# Substitutions in a minibinder against XoxI

The target is XoxI, from Actinomycetes.

Target sequence: MATTTATLDIPASPDSVWQLVGGFDSLPDWLPYIPTSRLGEGGRVRTLTNEDGGVIVERLESFDDKGRSYSYSILQAPFPVTDYLSTLIVHAGPDATTARVEWTGTFTPDGVSDDEAVALFHGIYRDGLAALHATITAGARITAGLSQRTV

Starting binder sequence: GEEEIREEIEELIEEVRELMEILWEFLENGEDPGEVIEVLAELLEKIKIIIFLLAQLEGEDGEEYQRFRHLYRRLRFLYVMLEEAEEAEEAEQ

The two are predicted to dock like this:
């Protein structure tokens, strides 16, 4: 079993960051490479598409609104791991207008080395947090495609 | 009935489309945050009604329901950020 964690300070309050990232279907709202996310099974399962049309299906395992965290597992994905469990947490930052976001995964490599699986998910988490930072600071992703989506 | 609900949704969507065009213009021109906040507040109220009505017609797994849920989240985030910035400026003055 391998684990990896990425963190990043975000220049927005923990509550405002959680407003954006805390919904289980929220990934398209802050990740440019996940164009769609749909909830099913009463909100417990999200079905994601990536830019190439690949499908990832994930299940919500825990949700703590006061603690600003949730965890999820993979039901279907083209990743070389089993027993995947990931947690996204929004921590208070150094001051009231800053948050520290932490994205952690634990998994069992399947057909790859521990280092290869760690590099894959660390990269995904790091890139995702960088996209969150860009979304919040530039505002571009928040407003991008709004005219296209209101049709 | 369902026909009345659909007609109300279509009317609200057109109103949202018009407000989105105004929002885009304000954001592109760097309009006063108070003006942007007012447009966002109206958008959020209308979209909330759309989401409620869509849940009645197609349920919460419906494609249009989920589309407007995403839109609401983005606009709500922008609204909260601008409100917090406005409150900070008013307290300083």
């Amino acid at each position: 079993m391998a684990t990896t964690t990425a963190t990043l300070d975000i220049p927005a309050s923990p509550d405002s960051v959680w407003q954006l990232v805390g919904g289980f279907d929220s990934l398209p709202d802050w990740l440019p490479y996940i164009p769609t996310s749909r909830l099913g099974e009463g909100g417990r399962v999200r079905t994601l598409t990536n830019e190439d049309g690949g499908v990832i299906v994930e299940r919500l395992e825990s949700f703590d609104d006061k603690g600003r965290s949730y965890s999820y597992s993979i039901l279907q994905a083209p990743f070389p791991v089993t027993d995947y469990l990931s947690t996204l947490i929004v921590h208070a930052g150094p001051d009231a207008t800053t948050a520290r976001v932490e994205w952690t995964g634990t998994f069992t490599p399947d057909g790859v080395s521990d280092d290869e699986a760690v590099a894959l998910f660390h990269g995904i988490y790091r890139d995702g947090l960088a996209a969150l930072h860009a979304t919040i600071t530039a505002g571009a992703r928040i407003t991008a495609g709004l005219s296209q989506r209101t049709v | 009935g369902e026909e009345e609900i659909r007609e109300e949704i279509e009317e609200l969507i057109e109103e949202v489309r018009e407000l989105m065009e105004i929002l885009w213009e304000f954001l592109e021109n760097g309009e006063d945050p108070g003006e942007v906040i007012e447009v966002l507040a109206e958008l959020l109220e209308k979209i909330k009604i759309i989401i409620f009505l869509l849940a009645q017609l197609e349920g919460e797994d419906g494609e249009e329901y989920q589309r407007f849920r995403h839109l609401y989240r983005r606009l709500r985030f922008l609204y909260v950020m601008l409100e917090e910035a406005e409150e900070a400026e008013e307290a300083e003055q």

All structures and binding effects here are computed predictions, not experimental findings.

## Pro33Lys + Leu82Val

Q: Binder residues Pro33 (helix 2) and Leu82 (helix 3) make no steady target contact. Would Pro33Lys + Leu82Val be an upgrade for binding?

A: Yes, a predicted upgrade, and this mutant becomes the template, the design that further substitutions build on. Lys33 rests against target Leu146 and hydrogen-bonds to its backbone, while Val82 meets target Thr143 and Leu146. The backbone of binder residues 30–33 now hydrogen-bonds to target Ser147. Replacing proline frees a backbone NH, which may help, but neither substitution can be credited alone.

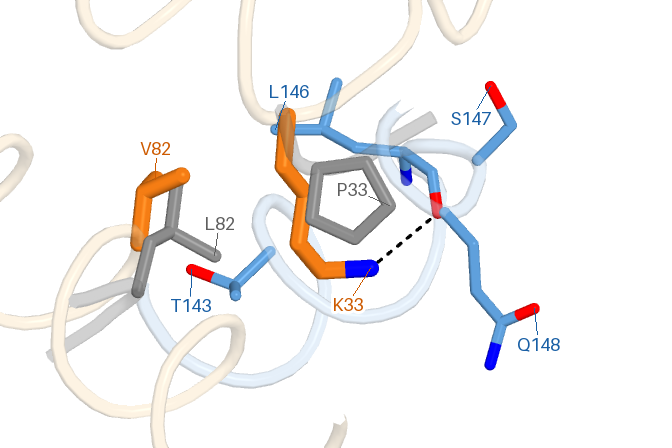
Pro33Lys + Leu82Val near target Thr143, Leu146, Ser147 and Gln148, with old side chains gray, new ones orange and target residues blue. Dashes in these pictures mark polar contacts in a single prediction; the description keeps to bonds found in a majority of the models.

## Val36Ala + Gln66Phe

Q: Binder Val36 (helix 2) touches target Leu146. Gln66 (helix 3) lies against target Arg38 and hydrogen-bonds to the Leu39 backbone. Could Val36Ala + Gln66Phe weaken the interaction?

A: Yes, it is predicted to weaken it greatly, so the template stays. The mutant has no reliable placement on the target. Alanine may give up nonpolar contact, or phenylalanine may crowd a polar site.

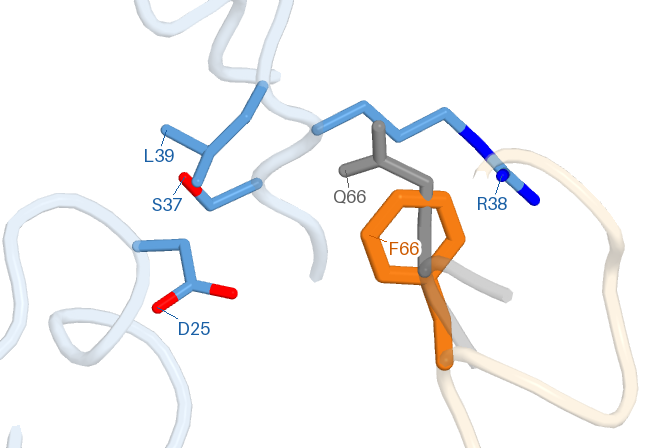
Gln66Phe near target Asp25, Ser37, Arg38 and Leu39.

## His70Met

Q: Binder His70 (helix 3) sits against target Asp25, Pro28 and Asp29, hydrogen-bonding to Asp29 and the Ser37 backbone. Is binding preserved with His70Met?

A: No, predicted binding falls sharply, and the substitution is dropped. The modelled arrangement becomes uncertain, probably because methionine cannot replace the histidine ring's hydrogen bonds.

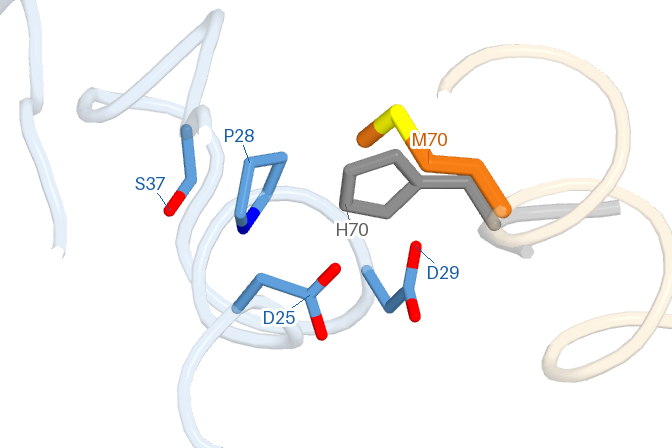
His70Met near target Asp25, Pro28, Asp29 and Ser37.

## Leu78Lys

Q: Binder Leu78 (helix 3) only grazes target Ile142 and Thr143. Does Leu78Lys hurt or help binding?

A: It hurts badly in the prediction and is set aside. No dependable complex emerges. Losing such light contacts hardly explains this, but a charge in nonpolar surroundings could disturb the interface or the binder's own core.

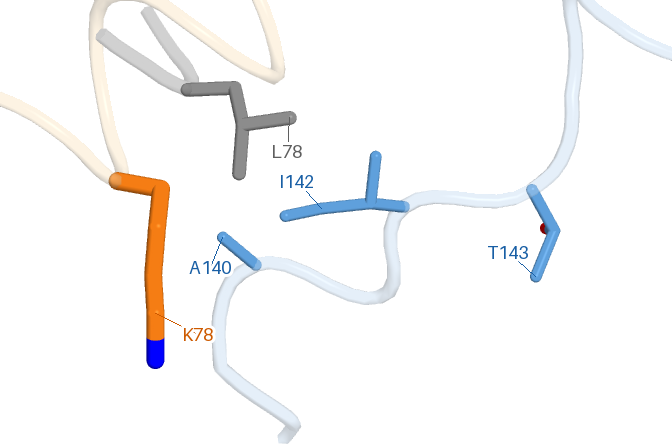
Leu78Lys near target Ala140, Ile142 and Thr143.

## Met81Leu

Q: Binder Met81 (helix 3) covers target Gly139 and Ala140. Does Met81Leu outperform the template?

A: No, their predicted binding is alike, and Met81 stays. Leucine keeps only the Gly139 contact, which suggests that either nonpolar side chain covers this spot adequately.

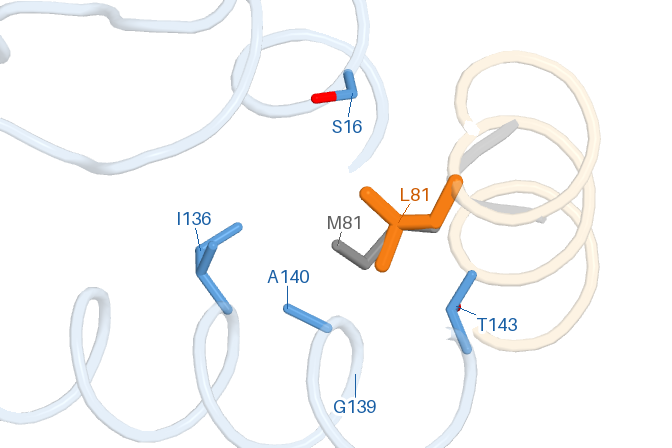
Met81Leu near target Ser16, Ile136, Gly139, Ala140 and Thr143.

## Leu27Ile

Q: Binder Leu27 (helix 1) contacts target Ile142 and Leu146. Suppose Leu27Ile is swapped in: is that an upgrade?

A: Yes, predicted binding improves, making this the new template. Ile27 touches only Ile142, but binder Met81 gains target Thr143. Nearby hydrogen bonds rearrange: binder Gly30 gains one to target Gln148, while binder Asp32 releases target Ser147 and Arg149. Isoleucine's branching may seat this region better, though the contacts alone do not explain the gain.

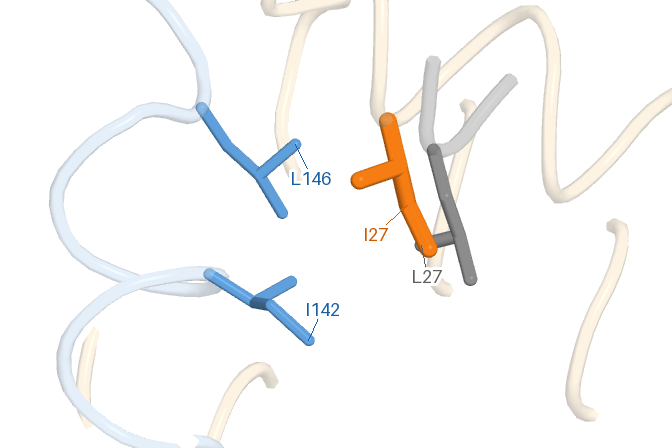
Leu27Ile near target Ile142 and Leu146.

## Arg76Phe

Q: Binder Arg76 (helix 3) leans on target Gln19. Could Arg76Phe weaken the interaction?

A: Yes, the model predicts weaker binding, so Arg76 is kept. Phenylalanine still touches Gln19, but binder Met81 loses target Thr143 and the hydrogen bonds around binder residues 30–33 shift. A polar side chain probably suits the glutamine amide better than a nonpolar ring.

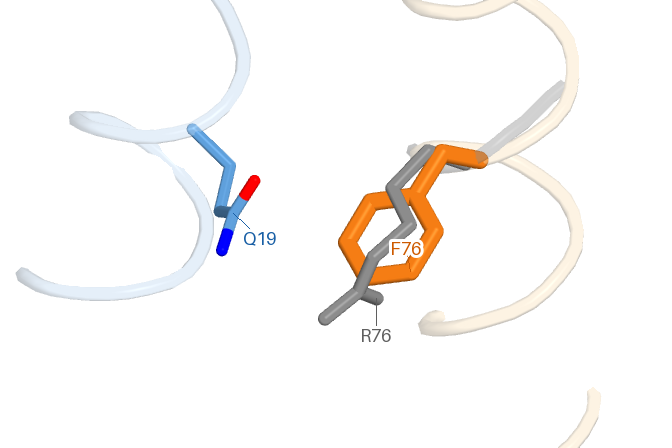
Arg76Phe beside target Gln19.

## Ile27Leu + Arg69Gly

Q: Binder Ile27 touches target Ile142, and Arg69 (helix 3) forms a salt bridge with target Asp25. Is binding preserved with Ile27Leu + Arg69Gly?

A: No, computed binding is greatly reduced, and the template stands. Leu27 regains target Leu146, undoing the earlier favorable substitution, while Gly69 makes no lasting contact. The lost salt bridge and glycine's tendency to loosen helices probably add to the cost.

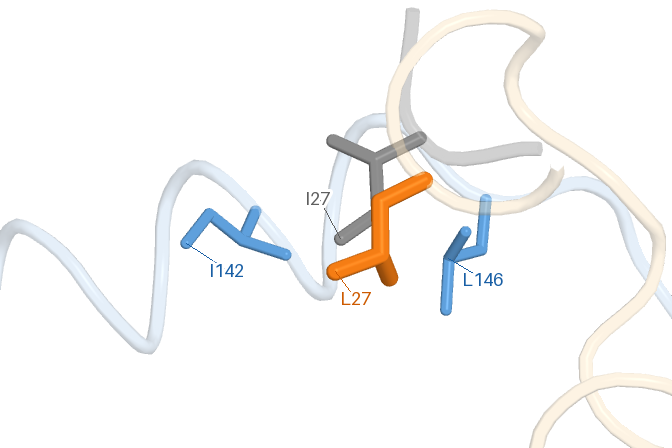
Ile27Leu near target Ile142 and Leu146.

## Phe26Tyr + Asp32Leu

Q: Binder Phe26 (helix 1) brushes target Leu146, and loop residue Asp32 brushes target Ser147. Does Phe26Tyr + Asp32Leu hurt or help?

A: It is predicted to hurt severely, and neither substitution is kept. The binder's position becomes unclear. The added hydroxyl may fit poorly, or leucine may reshape the loop, but the faint original contacts cannot settle which.

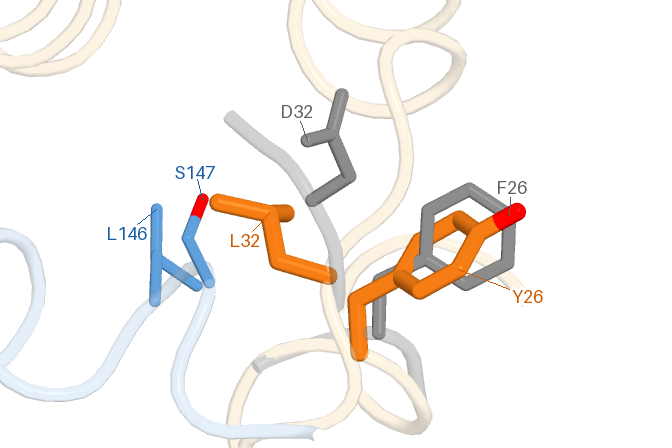
Phe26Tyr + Asp32Leu laid onto the earlier design's pose, near target Leu146 and Ser147.

## Phe77Leu

Q: Binder Phe77 (helix 3) nestles against target Ser16, Leu20 and Ile136. Does Phe77Leu outperform the template?

A: No, it is predicted to underperform, so Phe77 stays. Leucine keeps Leu20 and Ile136 but loses Ser16, and binder His70 slips off target Asp25. The larger ring probably fills this mostly nonpolar patch better.

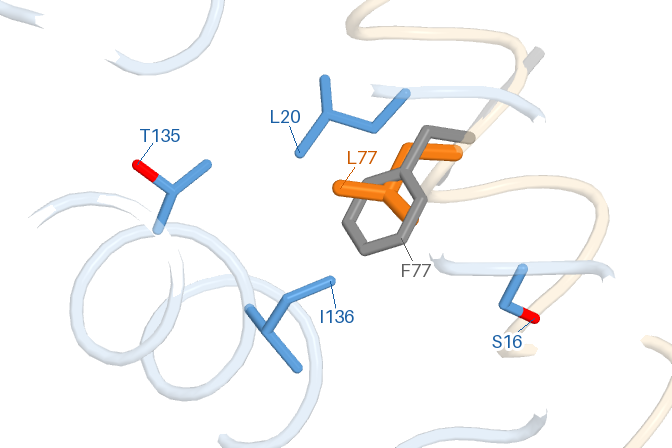
Phe77Leu near target Ser16, Leu20, Thr135 and Ile136.

## Glu63Tyr + Ala85Gln

Q: In binder helix 3, Glu63 has no consistent target partner and Ala85 just reaches target Thr143. Would Glu63Tyr + Ala85Gln be an upgrade?

A: No, it is a large predicted downgrade and is discarded. The model cannot place the mutant with confidence. Glutamine might crowd Thr143, or losing glutamate might remove attraction to nearby target Arg38. The contacts leave the cause open.

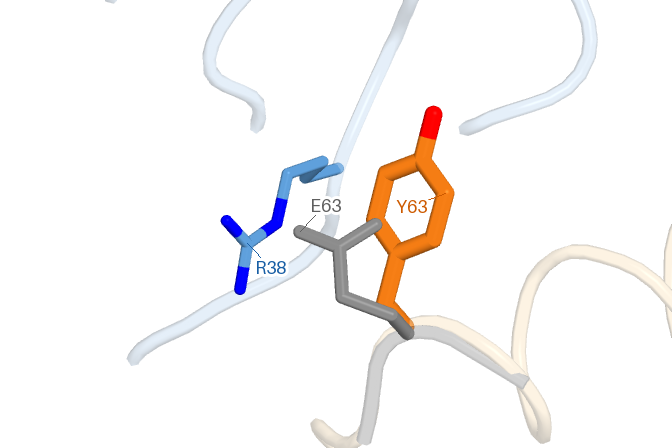
Glu63Tyr laid onto the earlier design's pose, near target Arg38.

## Glu86His

Q: Binder Glu86 (helix 3) has no regular contact with the target. Could Glu86His weaken the interaction?

A: Unlikely: it is predicted to strengthen it, and becomes the template. His86 lies against target Gln148 and hydrogen-bonds to it through both side chain and backbone. Binder Asp32 also gains hydrogen bonds to target Ser147 and the Arg149 backbone, while Gly30 trades Gln148 for Ser147. The polar ring plausibly helps secure this target loop.

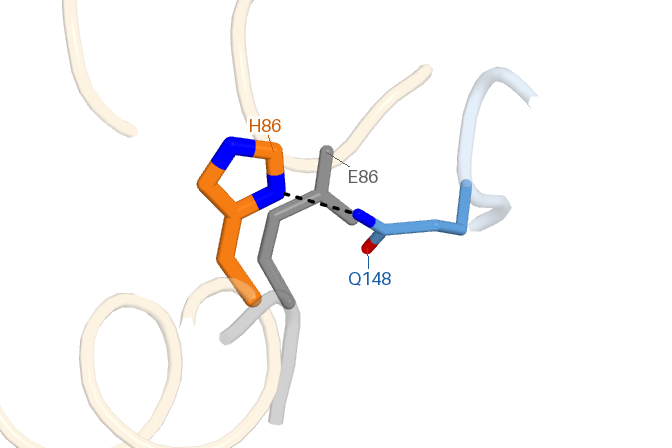
Glu86His beside target Gln148.

## Arg73Asn

Q: Binder Arg73 (helix 3) touches target Leu20 and Ser26 and forms salt bridges with Asp25 and Asp29. Is binding preserved with Arg73Asn?

A: No, predicted binding is reduced, and Arg73 is retained. Asparagine keeps only a hydrogen bond to Asp29. It presumably lacks the reach and charge to engage both aspartates.

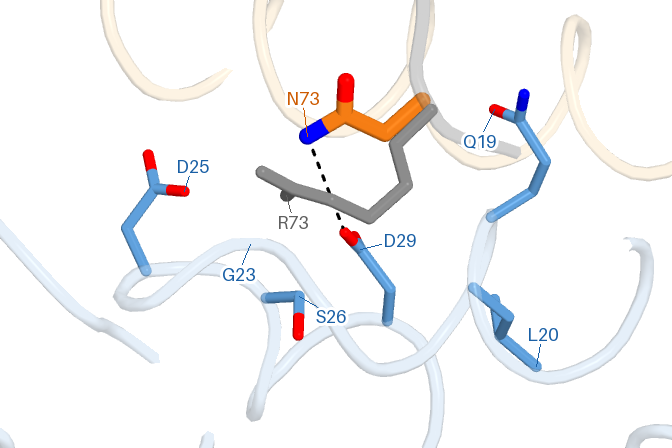
Arg73Asn near target Gln19, Leu20, Gly23, Asp25, Ser26 and Asp29.

## Met81Leu with Ile27 and His86

Q: Binder Met81 still covers target Gly139 and Ala140. Does Met81Leu hurt or help on this template?

A: Neither, by prediction, so methionine remains. Leucine again touches only Gly139, and binder Glu84 loses a hydrogen bond to target Ser16. These small losses appear tolerable.

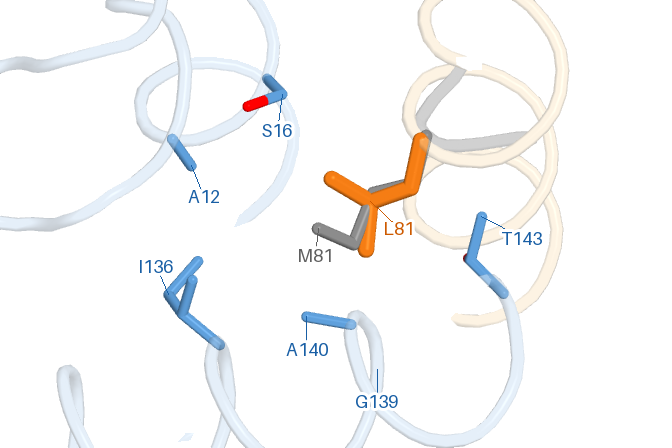
Met81Leu near target Ala12, Ser16, Ile136, Gly139, Ala140 and Thr143.

## Gln66Ser

Q: Binder Gln66 now just rests on target Arg38. Does Gln66Ser outperform the template?

A: No, they are predicted to perform alike, and Gln66 stays. Serine only skims target Ser37 and Arg38, suggesting that glutamine's contact contributes little. This does not show whether the site has room for phenylalanine.

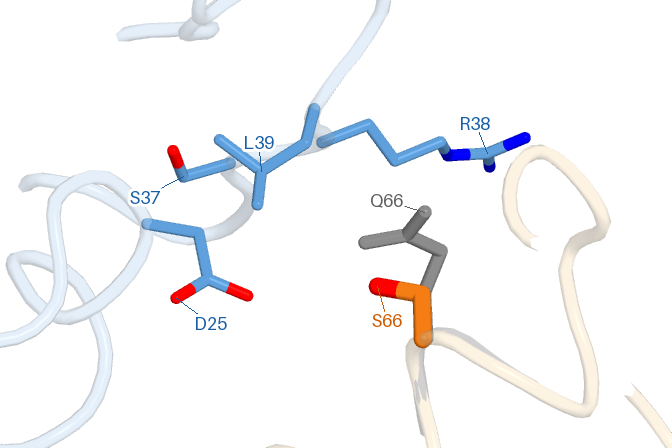
Gln66Ser near target Asp25, Ser37, Arg38 and Leu39.

## Arg69Leu

Q: Binder Arg69 lies against target Asp25 and pairs with its charge. Would Arg69Leu be an upgrade?

A: No, it is a steep predicted downgrade, and the template is unchanged. Leucine scarcely reaches Asp25. Binder His70 loses its packing against target Asp25 and Asp29, and binder Glu35 loses its salt bridge to target Arg149. Because leucine suits helices, the missing charge pair is the likeliest cause, consistent with the mutant containing Gly69.

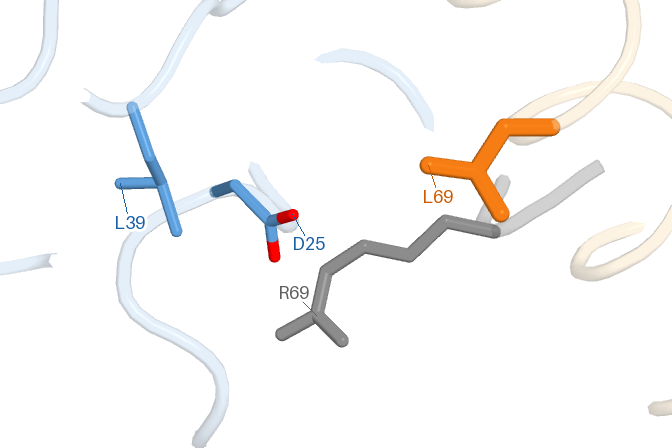
Arg69Leu near target Asp25 and Leu39.

## The resulting design

The best design carries Leu27Ile + Pro33Lys + Leu82Val + Glu86His. It is predicted to bind far better than the starting binder, with a confidently modelled interface.

Final binder sequence: GEEEIREEIEELIEEVRELMEILWEFIENGEDKGEVIEVLAELLEKIKIIIFLLAQLEGEDGEEYQRFRHLYRRLRFLYVMVEEAHEAEEAEQ

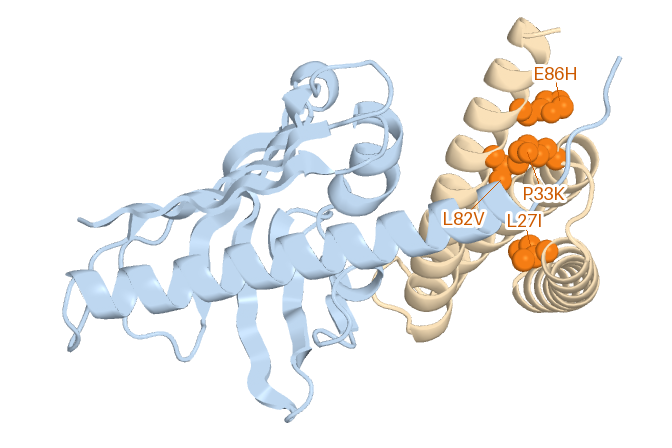
The final complex, with the target pale blue, the binder pale orange and side chains that differ from the start as orange spheres.

## What XoxI wants from a binder

At target Asp25 and Asp29, the predictions favor long, positive side chains and hydrogen-bond donors: binder Arg69, His70 and Arg73. Binder Arg74 also pairs with Asp29, though it was never varied. Next to these, they favor polar Arg76 at target Gln19 and aromatic Phe77 over target Leu20 and Ile136.

Along target residues 139–146, they favor nonpolar side chains: isoleucine at binder position 27, leucine at 78, and methionine or leucine at 81. The target loop at 146–149 suits hydrogen bonds from binder residues 30–33 and His86. Lys33 and Val82 are favored as a pair, while position 66 accepts glutamine or serine.

The predictions argue against neutral replacements for Arg69 or Arg73, methionine at 70, phenylalanine at 76, leucine at 77 and lysine at 78. Val36Ala + Gln66Phe, Phe26Tyr + Asp32Leu and Glu63Tyr + Ala85Gln are also strongly disfavored, though the blame within each pair is unresolved.